# Interface replacements in a nanobody against a Pontibacter lipocalin-like protein

The target was a lipocalin-like domain-containing protein from Pontibacter.

Target sequence: MKKTTYVVYLGFIALTTLTACFEVEEPAPSFDAESVKASVQGRWAVEKVSNKLCRDNSCTSNTVAGTPQEYFEFRADSAYVLRTGASINATLCDAYKAEYDQGGVILLSNASRKERFKIVELKANKAVMESTFTGRDPAAVFTDTYYLYR

Starting nanobody, numbered sequentially: QVQLVESGGGSVQAGGSLRLSCAASGNLKMFFVVGWFRQGPGKEREGVASILIQYRFTYYTDSVKGRFTISQDNAKNTIYLQMNSLKPEDTAMYFCAGTKGRYFDFGYSGDYDYWGRGTQVTVSS

Predicted complex (target, then binder):
Amino acid sequence: MKKTTYVVYLGFIALTTLTACFEVEEPAPSFDAESVKASVQGRWAVEKVSNKLCRDNSCTSNTVAGTPQEYFEFRADSAYVLRTGASINATLCDAYKAEYDQGGVILLSNASRKERFKIVELKANKAVMESTFTGRDPAAVFTDTYYLYR
Amino acid sequence: QVQLVESGGGSVQAGGSLRLSCAASGNLKMFFVVGWFRQGPGKEREGVASILIQYRFTYYTDSVKGRFTISQDNAKNTIYLQMNSLKPEDTAMYFCAGTKGRYFDFGYSGDYDYWGRGTQVTVSS
């Protein structure tokens, strides 16, 4: 008894199934503010930072490894950040008010800066967050991606 | 207070080359962007080339593309402008400028908070 028709049918089904099962619905994680606030508390070291600039449908990026001195520390409604190039006096960090908004957004602000971070991955020992901004030219879009660990 | 100090200006014949240096007295990484402006006699100050310190992205005004190259050396806290195939039209006082601010336009001098005193470049025909 020949199974040729069955093999061709299974081949088409398998190919169609793989195509249909190619997950279009792997959406960005949805994060509620209180869960993010609870989960992010404490100090995170910086593994690396990706600095991307997109302009006129062309993007460039540069990735720089973190140093042992760099961190993001979240404490309730505050945050304390030490980043590469901040100060030659490495014992001083930037202090921020931290506000937690829907969709995994963390707003860090102080007298001189406002920064918006969006959580894109949050695990017990790994976090990834993005900060997107523009300058005077809205066609130039900057995205800084922080890969954090603890 | 961080200072920007230019050097490397001078006189050269058309077709020649010069390299300008901009040394920062502090950590270059404090700046979001550092760049070069120039001002010729009776002309407005114009942007020449800029580099985004953390992104290593470079901008050039059209008249210098392919002839000028901006680069950074973090170890020396210095930005360079290599100027090749110089033309008499490149004659100007060249200024190094920087800002910590993210709200900027590469060609708008008003967005830059830190300025050097300038170095003269003269290109004779």

All structures and binding outcomes reported here were predicted by a model, not measured.

## CDR2 and the target strands

The first mutant changed the nanobody's Tyr55 to Ile and Phe57 to Leu. Tyr55 had rested against target Asn51, Lys52 and Phe142 and hydrogen-bonded to Asp144, while Phe57 had met target Leu53. For predicted binding, the pair was very harmful. No reliable pose emerged, perhaps because aliphatic side chains supplied neither the rings' broad surfaces nor the tyrosine hydroxyl.

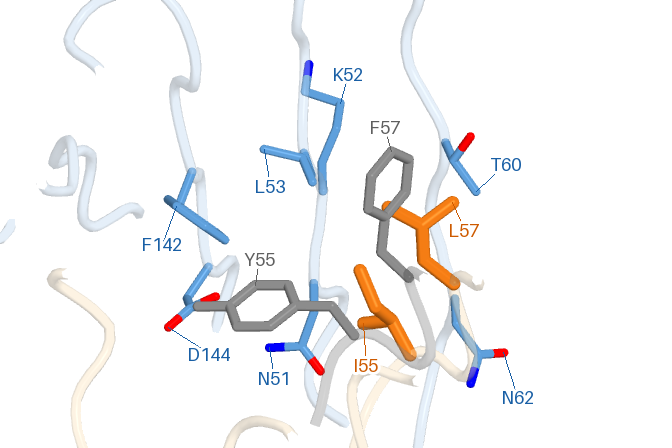
Tyr55 to Ile and Phe57 to Leu near target Leu53, Phe142 and Asp144, with old side chains gray, new ones orange and target residues blue. Only one of the repeated predictions is pictured each time, with dashes for its possible hydrogen bonds; some don't hold up in repeat predictions, and the text doesn't count them.

## CDR3 and target Arg136

Asp105 to Lys and Asp111 to Tyr altered two CDR3 partners of target Arg136, the second of which had formed a salt bridge. This mutant's predicted engagement faded sharply, and its placement was uncertain. Removing two negative charges and adding a positive one probably made the loop a poor match for arginine.

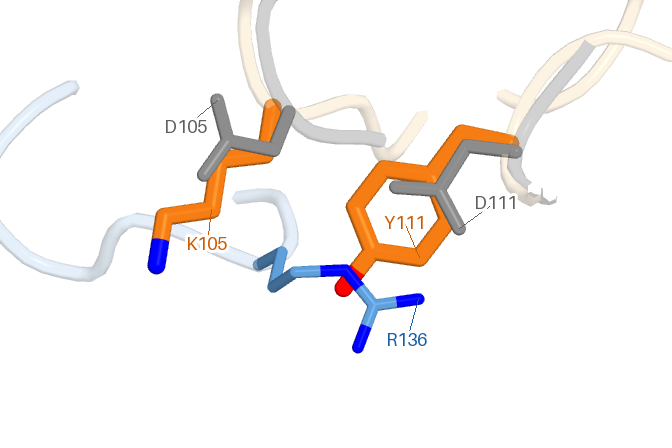
Asp105 to Lys and Asp111 to Tyr, overlaid on the parent's pose beside target Arg136.

Tyr59 to Phe, at a CDR2 position without steady contact, accompanied Asp111 to Glu at the same salt bridge. The model expected binding to fall steeply and could not settle on a pose. Since glutamate kept the charge, side-chain length may have mattered, although the lost Tyr59 hydroxyl could also have been responsible.

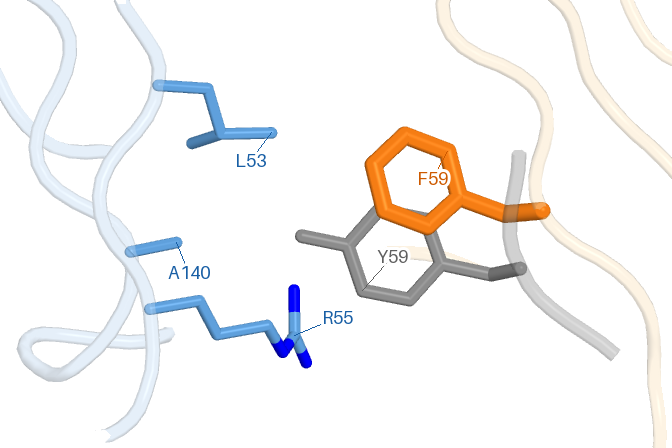
Tyr59 to Phe near target Leu53, Arg55 and Ala140.

## Around target Phe133 and Phe142

The next mutant combined Leu52 to Arg in CDR2 with Phe104 to Val in CDR3. Leu52 had leaned on target Phe142, and the Phe104 backbone had hydrogen-bonded to that of target Arg136. In the model, the mutant seemed to bind less strongly than the parent, still the starting design. Its pose was unresolved, plausibly because a long, charged side chain suited the nonpolar contact poorly.

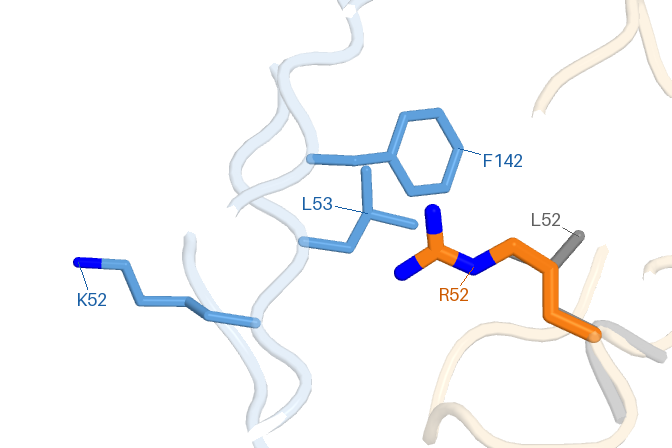
Leu52 to Arg, overlaid on the parent's pose near target Lys52, Leu53 and Phe142.

Met30 to Val in CDR1 came with Arg102 to Thr in CDR3. Met30 had grazed target Gly85; Arg102 had lain against target Phe133 and formed a salt bridge with Glu115, despite the like-charged Arg83 nearby. The replacements were highly detrimental to computed binding, leaving no dependable pose. Threonine, short and neutral, presumably could not replace arginine's reach or charge.

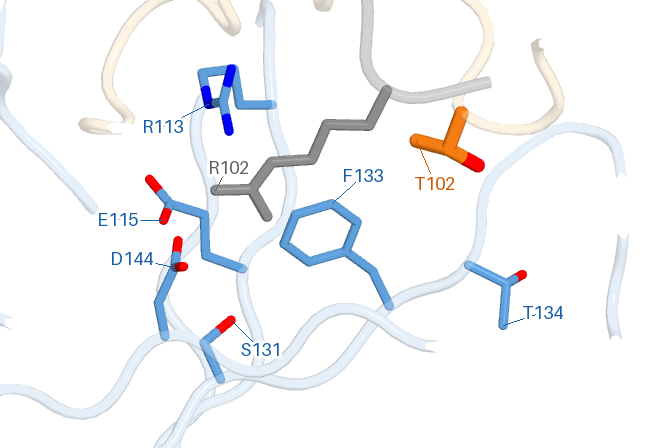
Arg102 to Thr near target Arg113, Glu115 and Phe133.

Phe32 to Val in CDR1 was paired with Tyr103 to Trp in CDR3. Phe32 had contacted target Phe133 and Phe142, and Tyr103 had covered target Gly135 and Arg136. Modelled engagement weakened, and no clear arrangement was found. Valine may have been too small to span both target rings, though the bulkier tryptophan could have contributed.

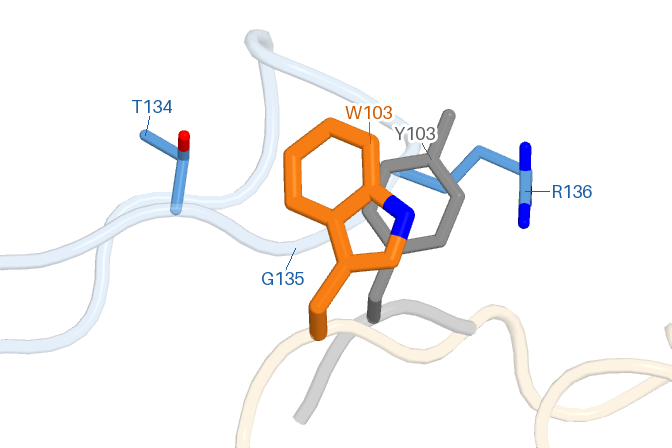
Tyr103 to Trp beside target Thr134, Gly135 and Arg136.

## The target's Arg136 loop and Asn62 strand

Asn27 to Met changed a CDR1 residue that had brushed target Gly85, while Tyr103 to Leu changed the ring lying on target Gly135 and Arg136. The model expected binding to hold, and the parent was retained. Both new residues kept those contacts. Nanobody Phe104 lost its backbone bond to Arg136, and Asp105 and Tyr108 their packing there, suggesting that these interactions were dispensable.

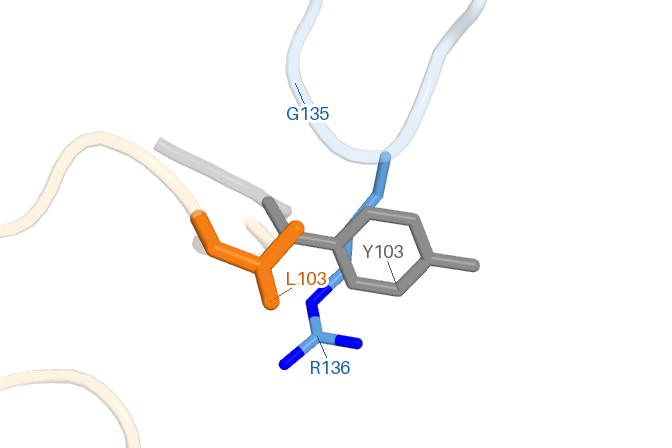
Tyr103 to Leu beside target Gly135 and Arg136.

Gln54 to Glu in CDR2 was tested with Asp111 to Gly. Gln54 had made a backbone hydrogen bond to target Asn62, and Asp111 the salt bridge to target Arg136. The mutant appeared, by prediction, to bind more weakly than the parent and could not be placed reliably. Every mutant altering Asp111 had fared worse, which implicated that salt bridge without isolating it.

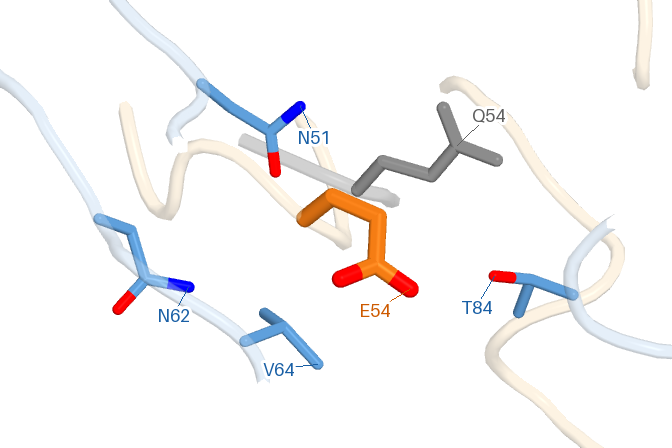
Gln54 to Glu near target Asn51, Asn62 and Val64.

Gln54 to Ser and Tyr103 to Asp revisited the backbone bond to target Asn62 and the packing on target Gly135 and Arg136. The combination benefited predicted binding, and this mutant became the parent. Ser54 kept the bond and also met target Asn51. Asp103 formed a salt bridge and backbone-mediated hydrogen bonds with Arg136, which probably helped outweigh the interactions again lost by nanobody Phe104, Asp105 and Tyr108.

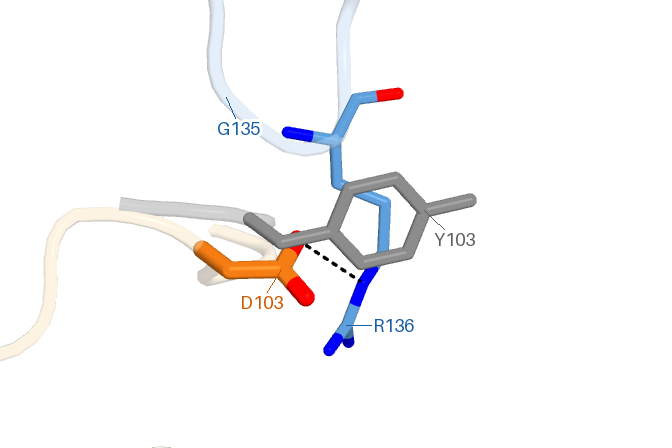
Tyr103 to Asp beside target Gly135 and Arg136.

## The aromatic patch and neighboring polar residues

Tyr55 to Lys and Arg102 to Tyr were introduced into the new parent. Tyr55 had contacted target Asn51, Lys52, Leu53, Phe142 and Asp144, and Arg102 had engaged target Glu115 and Phe133. Expected engagement dropped markedly, with no trustworthy pose. Lysine probably could not reproduce the ring's packing, nor tyrosine the salt bridge.

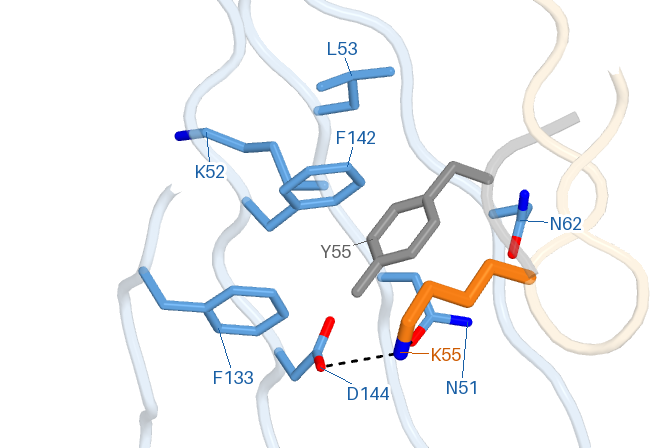
Tyr55 to Lys near target Lys52, Leu53, Phe142 and Asp144.

Met30 to Ile and Phe32 to Tyr both lay in CDR1, where Met30 had rested on target Gly85 and Phe32 on target Phe133 and Phe142. The model anticipated a large fall in binding and gave no firm placement. A hydroxyl among nonpolar rings may have been costly. Alternatively, position 30 may have disfavored branching near the backbone, a feature shared by isoleucine and the earlier valine.

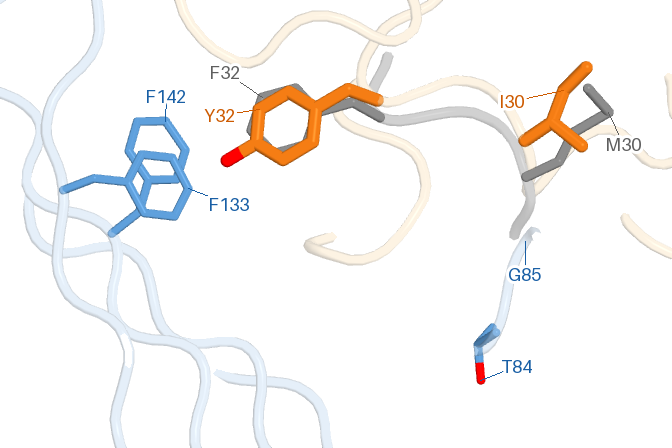
Met30 to Ile and Phe32 to Tyr near target Gly85, Phe133 and Phe142.

Lys29 to Arg in CDR1 was combined with Arg56 to Ser in CDR2. Lys29 had lain against target Thr84, and Arg56 had only skimmed target Asn62. In the model, this mutant seemed to bind more strongly than the parent, and both replacements were carried forward. Arg29 contacted target Val64 and Thr84 and hydrogen-bonded to Asn51, while Ser56 hydrogen-bonded to Asn62. These polar pairings likely helped, although nanobody Arg102 now sat near the positive target Arg113.

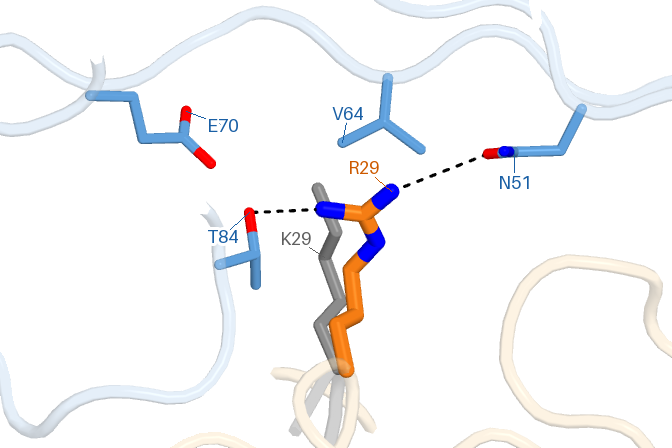
Lys29 to Arg near target Asn51, Val64 and Thr84.

## The CDR3 rim

Asp105 to Gly and Tyr108 to Asn changed residues that by then only grazed target Arg136. For computed binding the pair was inconsequential, and it was not adopted. The smaller residues touched Arg136 just as lightly, consistent with a minor role for both side chains.

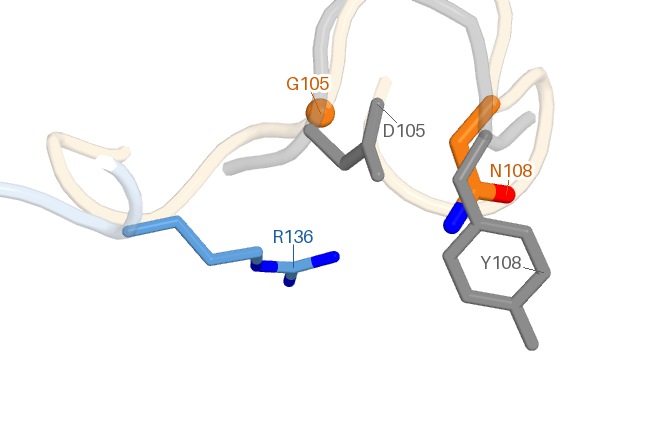
Asp105 to Gly and Tyr108 to Asn beside target Arg136.

Ser54 to Leu came with Phe104 to Asp. Ser54 had engaged target Asn51 and Asn62, and Phe104 had brushed target Arg136. The model expected binding to fall. Leu54 preserved serine's contacts, and Asp104 lightly touched target Arg55, Gly135, Arg136 and Phe142, but neighboring Asp103 lost a backbone hydrogen bond to Arg136. The added acid may have unsettled the loop, though leucine's bulk could not be excluded.

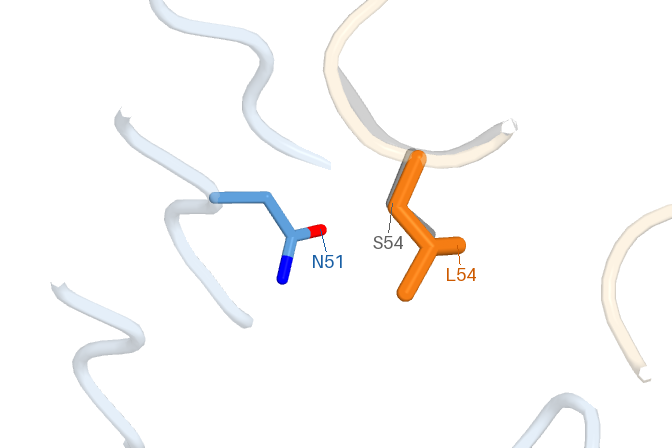
Ser54 to Leu beside target Asn51.

Phe104 to Ile and Phe106 to Tyr altered one ring in marginal contact with target Arg136 and another with no steady partner. The prediction suggested tighter binding than the parent's, and both replacements were kept. Ile104 still only skimmed Arg136, Tyr106 just reached target Phe142, and nanobody Arg102 no longer lay close to target Arg83. Reduced repulsion may have helped, but the direct contacts did not explain the gain.

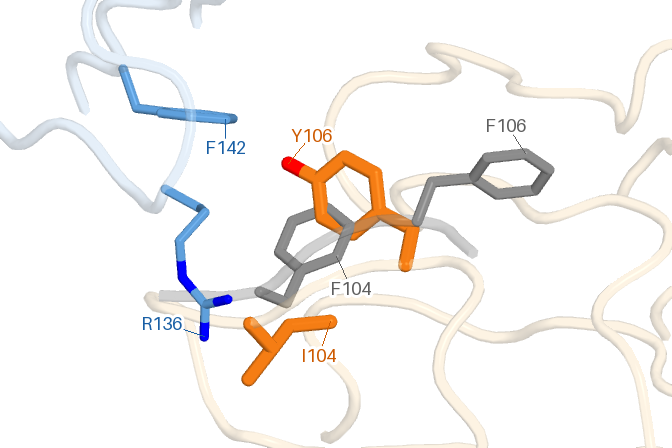
Phe104 to Ile and Phe106 to Tyr near target Arg136 and Phe142.

## The whole interface

That mutant was the best design, with a confidently modelled interface and predicted binding far better than at the start. It carried Lys29 to Arg, Gln54 to Ser, Arg56 to Ser, Tyr103 to Asp, Phe104 to Ile and Phe106 to Tyr.

Final sequence: QVQLVESGGGSVQAGGSLRLSCAASGNLRMFFVVGWFRQGPGKEREGVASILISYSFTYYTDSVKGRFTISQDNAKNTIYLQMNSLKPEDTAMYFCAGTKGRDIDYGYSGDYDYWGRGTQVTVSS

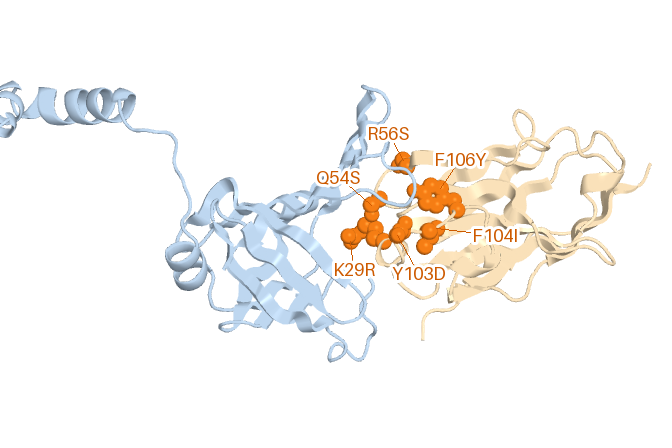
The final complex, with the target pale blue, the nanobody pale orange and the replaced side chains as orange spheres.

The predictions favored a binder with aromatic and nonpolar side chains (Phe32, Leu52, Tyr55 and Phe57) over target Leu53, Phe133 and Phe142, with Tyr55 also hydrogen-bonding to target Asp144. Around them, they favored complementary charges: Arg102 for target Glu115, and Asp103 and Asp111 for target Arg136. Small polar residues at binder positions 54 and 56 suited target Asn51 and Asn62, while the longer Arg29 and Met30 reached target Val64, Thr84 and Gly85.

Because replacements came in pairs, these individual preferences remained inferences. Binder positions 27, 105 and 108 tolerated some change, and position 104 accepted isoleucine. The predictions argued against shrinking the central rings, adding charge or polarity among them, and disturbing the salt bridges, even by exchanging aspartate for glutamate.